Researcher: The target is a bacterial single-stranded DNA-binding protein, which coats exposed DNA during replication and repair.

Target sequence: MLNRCIFMGRLAADPELRKTGSGTSCCSFRLAVDRDYKGQDGQRATDWLNFVAWRGTAEFIARNFRRGQPMVVETKAQSRTYERDGQNHTVVEFVVDNAYFAGGKQTEQPADGGYERGEYGDAADEWRPPWEV

Starting minibinder sequence: MKMYFVFLDRNGEIYAYEAEGSLEELVRKFNELAKRVDEKGFDAIFMGMNLDVLLEVARREYERLR

The two are predicted to dock like this:
């Protein structure tokens, strides 16, 4: 059945890559997602949402995204039930299928998040940005 | 690998381009362009593998910024 949740938000902390007991890569992280309206004080409320990524997606996120960086995540909502003190508890988790880079006027740029320099090969430069046409 | 770059200008026009290269090359290009979008009259830039997701994100961002 249809289950797709897409979010854009800013990373609350550097994502941490870890391994499960079976050796599977896992990355848990939190995004600050501003609501799309302002309250009476002119401020947007922020939702702090929790995400998990597995395997290659976990490694991709941990390698390419840092605290404060905006990103888009394409996810599935999943529930998980666990028992504590004889009671069942249900939590909803967002499992990341794909992560996307985002930038713009209201987003902060990574300071030193990875590879830099603009003189790399012509394969990445086969097109021009819309303002250079 | 191939990725899409999607730009949103201040008038809500959306521009989509396809680029190919290593992940490192594409991320570098994204970071360079992201530093310049505001001065060039654009509100946002996005990069990733699924064009339809990027187009929807850009449309939603325009509505949020209105």
């Amino acid at each position: 059945m249809l289950n797709r949740c897409i979010f854009m938000g800013r990373l609350a902390a550097d994502p941490e890559l870890r391994k499960t007991g079976s050796g599977t890569s896992c990355c848990s992280f939190r995004l600050a997602v501003d609501r799309d309206y302002k309250g009476q004080d002119g401020q947007r409320a922020t939702d702090w949402l929790n995400f998990v990524a597995w395997r290659g997606t976990a490694e991709f996120i941990a390698r390419n995204f840092r605290r404060g960086q905006p990103m888009v995540v394409e996810t599935k909502a999943q529930s998980r039930t666990y028992e504590r003190d004889g009671q069942n508890h249900t939590v909803v988790e967002f499992v990341v299928d794909n992560a996307y880079f985002a930038g713009g006027k209201q987003t902060e740029q990574p300071a030193d998040g990875g590879y830099e320099r603009g003189e790399y090969g012509d394969a990445a430069d086969e097109w021009r940005p819309p303002w250079e046409v | 690998m191939k990725m899409y770059f999607v730009f949103l200008d201040r008038n809500g026009e959306i521009y989509a381009y396809e680029a190919e290269g290593s992940l490192e090359e594409l991320v570098r290009k994204f970071n360079e362009l992201a530093k310049r979008v505001d001065e060039k009259g654009f509100d946002a830039i996005f990069m990733g593998m699924n064009l339809d997701v990027l187009l929807e994100v850009a449309r939603r961002e325009y509505e949020r910024l209105r």

Where does the binder sit?

Modeller: Its third strand pairs with the target strand around Y100 to G103. Its two helices reach neighbouring target residues, including F60 and V72, and the target's tail, with W127 and W131, lies against it. All structures and binding changes here are computed, not measured.

Researcher: Is the effect of R10K + D38E on affinity positive, negative, or null?

Modeller: Negative, in the prediction. Binder loop residue 10 stays positive and close to target K105, while the longer acid at 38, in the first helix, still touches that lysine. Such similar contacts don't explain the drop.

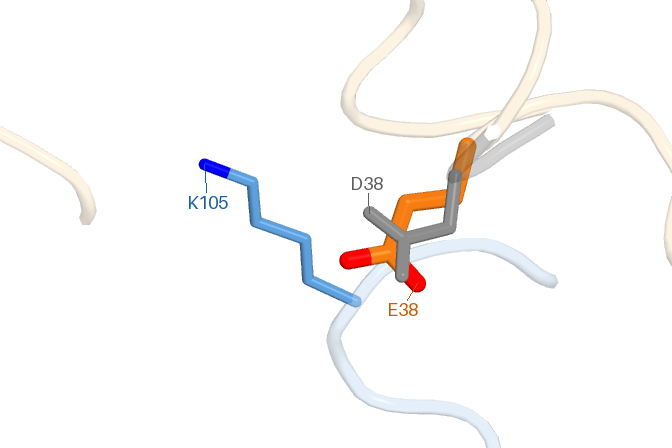
D38E beside target K105, with the old side chain gray, the new one orange and target residues blue. Only one of the repeated predictions is pictured each time, with dashes for its possible hydrogen bonds; the text follows the consensus of the predictions, so the two can differ.

Researcher: Describe how V27F + I45V binds compared with the starting design.

Modeller: It is predicted to bind far more weakly, with no reliable placement. V27, in the first helix, rests against target F101, and I45, in the third strand, makes a backbone hydrogen bond with target G103. A phenyl ring may crowd the first spot, or valine may underfill the second.

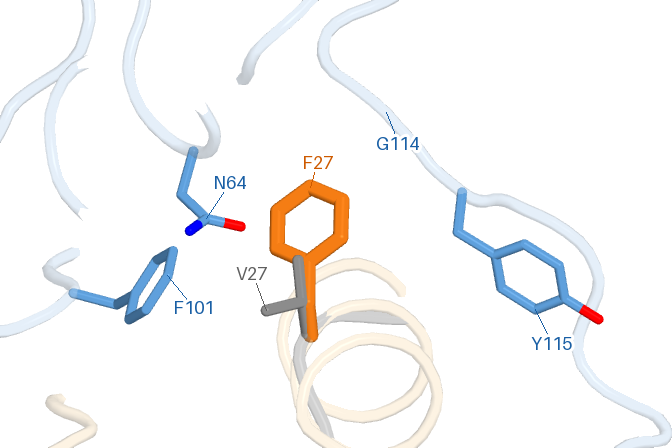
V27F laid onto the earlier design's pose, with target N64, F101, G114 and Y115.

Researcher: What's the verdict on R10K + F30Y?

Modeller: Favourable: predicted binding improves, and this becomes the best design so far. In the first helix, Y30 keeps the ring contact with target F101 and adds hydrogen bonds to the backbone of A102 and G103, which phenylalanine's side chain cannot make. Binder residue 10 no longer sits steadily near target K105, perhaps easing repulsion. Either replacement could contribute.

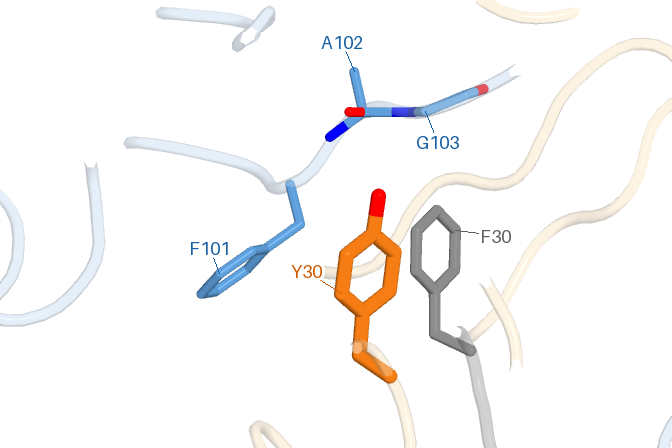
F30Y with target F101, A102 and G103.

Researcher: Does D38N + D43L bind less well than that design?

Modeller: No, about as well in the model, though in a different pose. Binder residue 38 leaves target K105, and residue 43, in the third strand, trades its salt bridge to K105 for a faint touch on target L2 and N3. The new pose may compensate, but the mutant isn't kept.

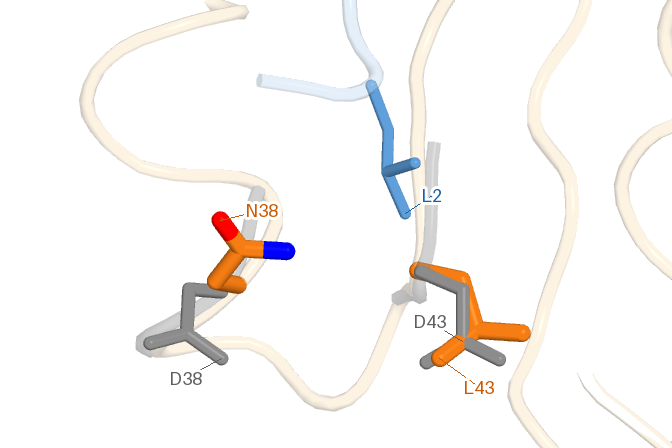
D43L and D38N with target L2, the old binder laid onto the new pose.

Researcher: Can I order D43K + V53A without worrying about losing binding?

Modeller: No, predicted binding drops sharply, and the model can't settle on a pose. Lysine puts a positive charge where D43 pairs with target K105. Alanine shortens V53, which reaches from the second helix to target I6 and Y100. Repulsion and lost packing are both plausible causes.

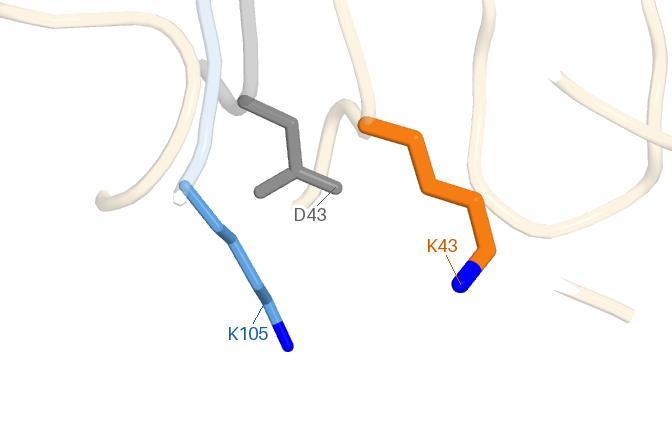
D43K with target K105.

Researcher: Which way does R36E + M49P move affinity?

Modeller: Upward, the model predicts, making this the best design so far. The pose shifts. P49, in the loop after the third strand, sits against target N98 and Y100, where methionine only grazes Y100. E36, in the first helix, meets target W131 more fully than arginine does. Proline may also stiffen the loop, though its share of the gain is unknown.

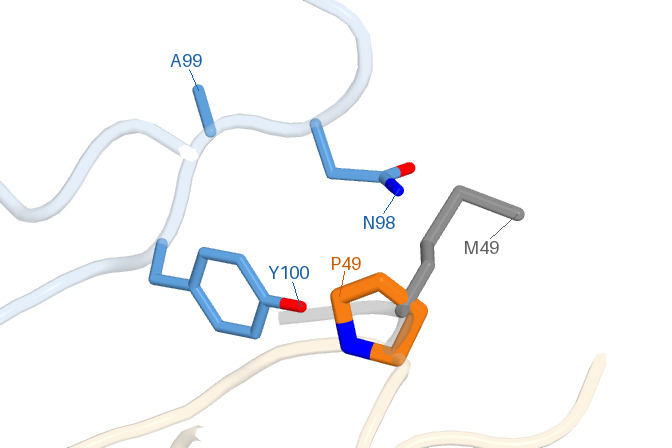
M49P with target N98, A99 and Y100.

Researcher: How does E36A + I45E compare with that design?

Modeller: It is expected to bind about equally, so it isn't adopted. In a shifted pose, binder residue 36 moves from target W131 to W127, and several other tail contacts go. E45 keeps the backbone hydrogen bond to target G103, a bond that needs no particular side chain.

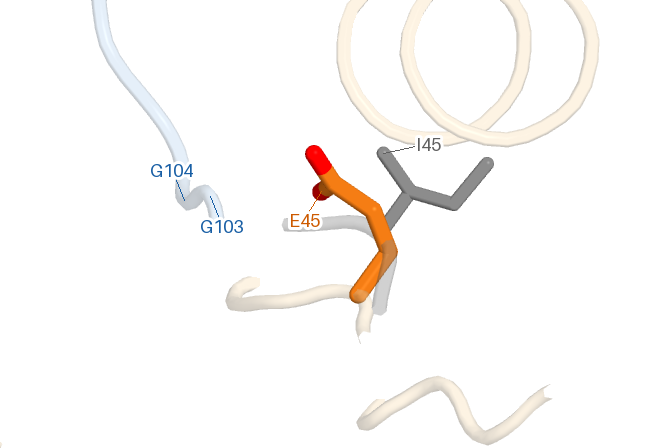
I45E with target G103 and G104.

Researcher: Your verdict on Y30F + N50K?

Modeller: Neutral: computed binding is about unchanged, so Y30 and N50 stay. F30 loses the hydroxyl's bonds to the target backbone. In the binder's loop, K50 exchanges hydrogen bonds to target E74 and Y100 for a salt bridge with E74, but comes near the positive target R4. Gains and losses may cancel as the pose shifts.

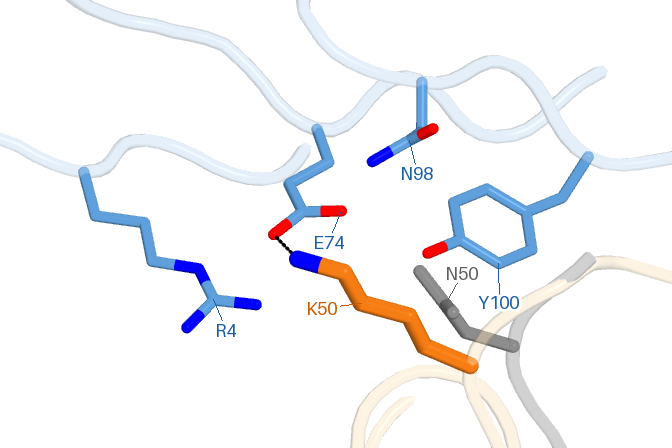
N50K with target R4, E74, N98 and Y100.

Researcher: Does V37D + V53Q bind less well than the best design so far?

Modeller: Yes, far less well in the prediction. In the first helix, D37 loses valine's contact with target W131, and other tail contacts go as the pose shifts. Q53 still meets target I6 and Y100 and adds a hydrogen bond to R4. Placing polar groups where valines meet hydrophobic surface probably costs more than that bond returns.

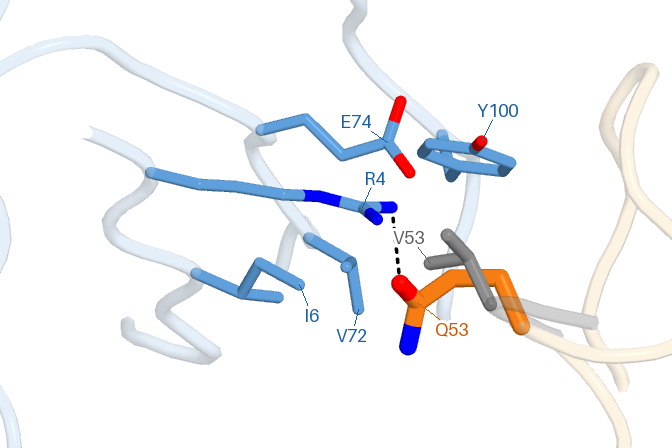
V53Q with target R4, I6, V72, E74 and Y100.

Researcher: Is A16V + P49N safe to order?

Modeller: No, predicted binding drops. Residue 16, in the binder's second strand, has no lasting target contact in either form. N49 only brushes target N98 and Y100, the pose shifts, and binder N50 loses its hydrogen bonds to target E74 and Y100. That fits proline holding the loop in place, though an indirect effect of V16 remains possible.

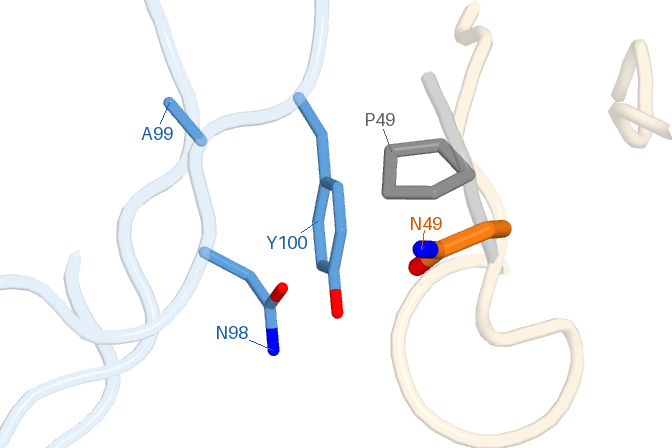
P49N with target N98, A99 and Y100.

Researcher: What effect does M47D + R66H have on affinity?

Modeller: A negative one, as modelled. In the third strand, D47 retains methionine's backbone hydrogen bond and contact with target F101. H66, at the binder's end, gains only a glancing touch on target Q109 and P110. The contacts show no loss, but a carboxylate is probably a poorer partner for a phenyl ring than methionine.

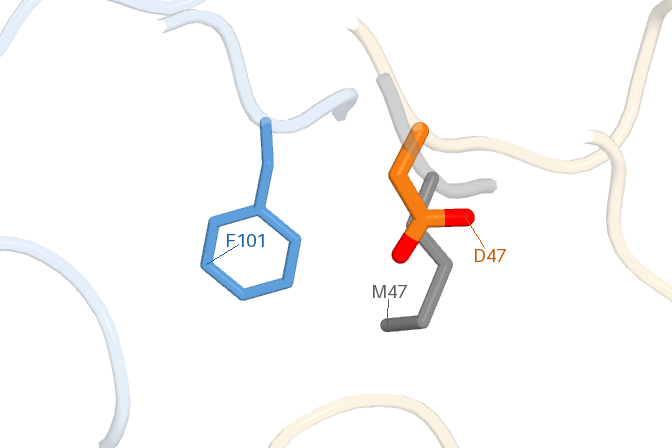
M47D with target F101.

Researcher: Describe how L23D + K40M binds compared with the best design so far.

Modeller: It is predicted to bind more tightly and takes over as the best. Both positions are in the first helix. D23 only skims target F60 and R63, where leucine leans on F60, and M40 gives up lysine's contact with target W131. The pose shifts, shedding more tail contacts and bringing binder V27 against F60. An acid near R63 may help, but the contacts don't clearly explain the gain.

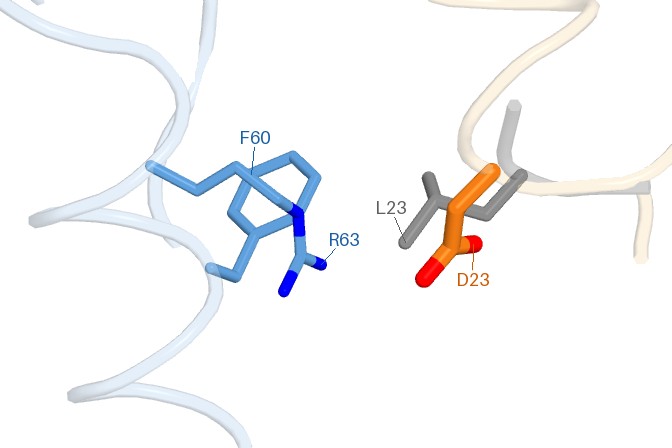
L23D with target F60 and R63.

Researcher: What's the verdict on Y30E + F46W?

Modeller: Unfavourable, with weaker predicted binding. E30 still touches target F101 but has no aromatic ring and loses the bonds to A102 and G103. In the third strand, W46 keeps target A102 but loses M8, perhaps because the larger ring fits poorly. Either loss could matter.

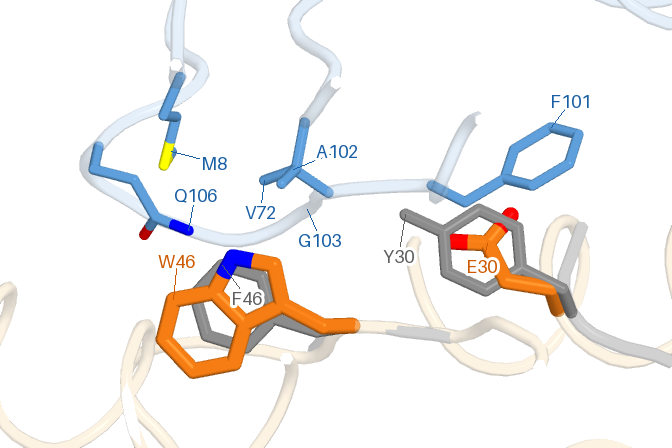
F46W and Y30E with target M8, V72, F101, A102, G103 and Q106.

Researcher: Does V53A + L54A bind less well than the best design so far?

Modeller: Yes, the model expects so. Both replacements shorten side chains on the second helix. A53 touches target E74 instead of I6 and Y100, while A54 still meets Y100 with just a methyl group. Thinner hydrophobic cover over that tyrosine is a likely explanation.

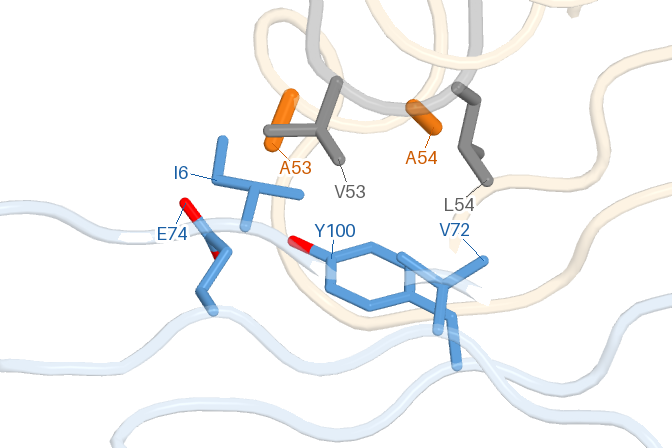
V53A and L54A with target I6, V72, E74 and Y100.

Researcher: Can I order D23E + V57S without losing binding?

Modeller: Yes, predicted binding holds about steady, though the mutant isn't carried forward. The longer E23 lies against target F60, forms a salt bridge with R63 and hydrogen-bonds to N64. Meanwhile S57, in the second helix, loses most of valine's contact with target V72, and binder V27 leaves F60. These changes may offset each other.

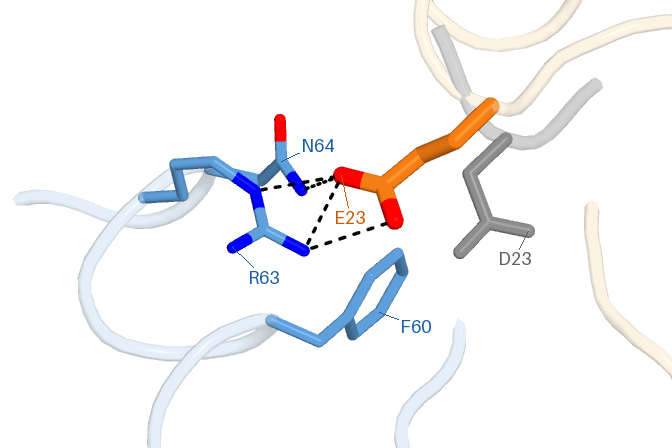
D23E with target F60, R63 and N64.

Researcher: Is the effect of D38E + L65T positive, negative, or null?

Modeller: Null in the prediction, so neither is kept. E38 reaches target K105 more fully than aspartate, and T65, late in the second helix, keeps leucine's contact with target Q106. Both partners are polar loop residues, which may make them accommodating.

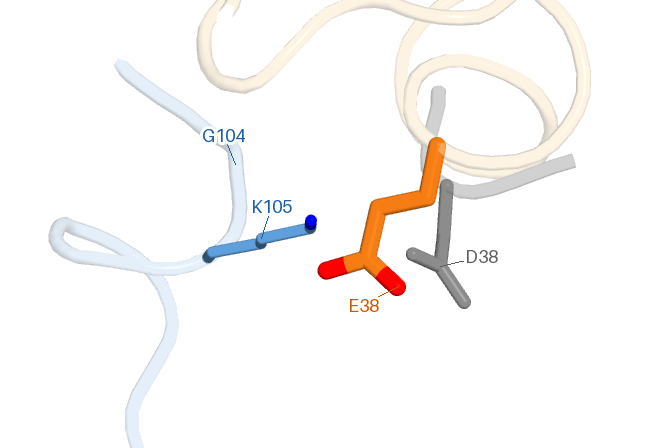
D38E with target G104 and K105.

Researcher: How does Y30F + L54R compare with the best design so far?

Modeller: It is predicted to bind far more weakly. F30 stays against target F101 and A102 but loses the hydrogen bonds, and R54 brings a charge to leucine's place against target Y100. Since Y30F is tolerated alongside N50K, I suspect the arginine, although that comparison involves an earlier design and another replacement.

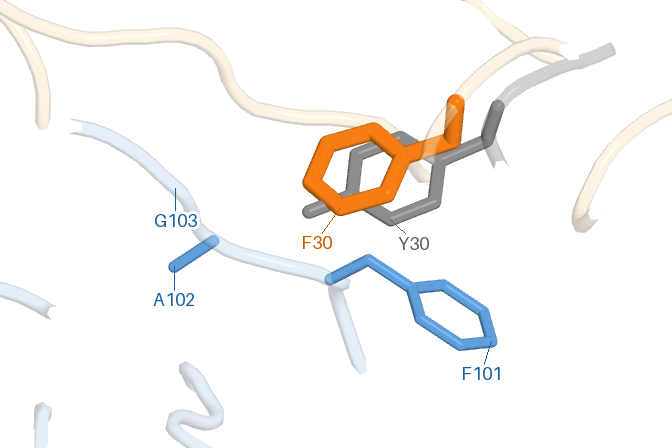
Y30F with target F101, A102 and G103.

Researcher: And the verdict on A44G + R64L?

Modeller: Neutral, with predicted binding about the same, so it isn't adopted. Residue 44, in the third strand, only grazes target G103 and G104 in either form. In the second helix, L64 meets target D36, whereas arginine brushes Q106. Both positions appear peripheral.

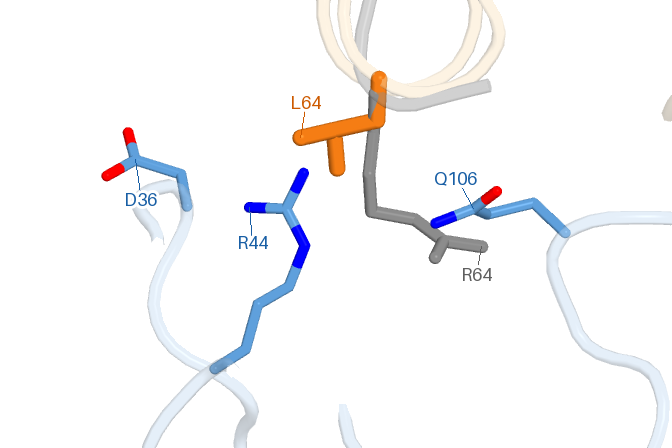
R64L with target D36, R44 and Q106.

Researcher: Which design is best overall?

Modeller: The one carrying R10K + L23D + F30Y + R36E + K40M + M49P. It is predicted to bind far better than the start, with a confidently modelled interface.

Final sequence: MKMYFVFLDKNGEIYAYEAEGSDEELVRKYNELAKEVDEMGFDAIFMGPNLDVLLEVARREYERLR

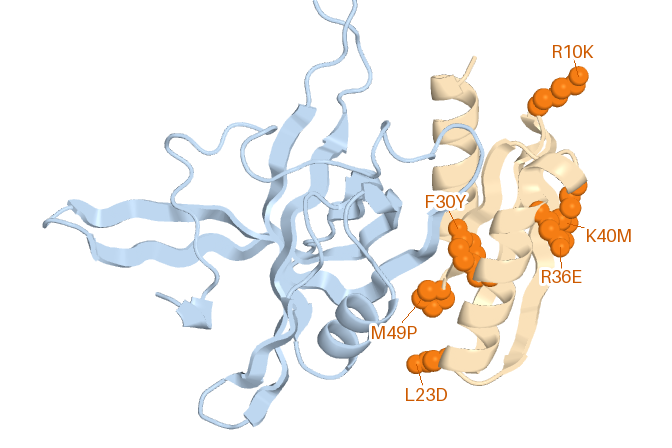
The final complex, with the target pale blue, the binder pale orange and side chains that differ from the start as orange spheres.

Researcher: So what does this target want from a binder?

Modeller: The predictions favour a strand whose residues 43, 45 and 47 pair, backbone to backbone, with target K105, G103 and F101, surrounded by hydrophobic packing. Binder V27, Y30 and M47 gather at target F101, and F46 covers M8 and A102. Binder P49, V53 and L54 enclose target Y100, with V57 against V72. Position 30 suits an aromatic ring, preferably tyrosine, and position 23 accepts an acid near target R63. The tail contacts seem less important, as the best design sheds several.

Because the replacements come in pairs, the cautions are inferences. The predictions argue against larger rings at binder positions 27 and 46, acids at 30, 37 and 47, lysine at 43, asparagine at 49, and small, polar or charged side chains at 53 and 54.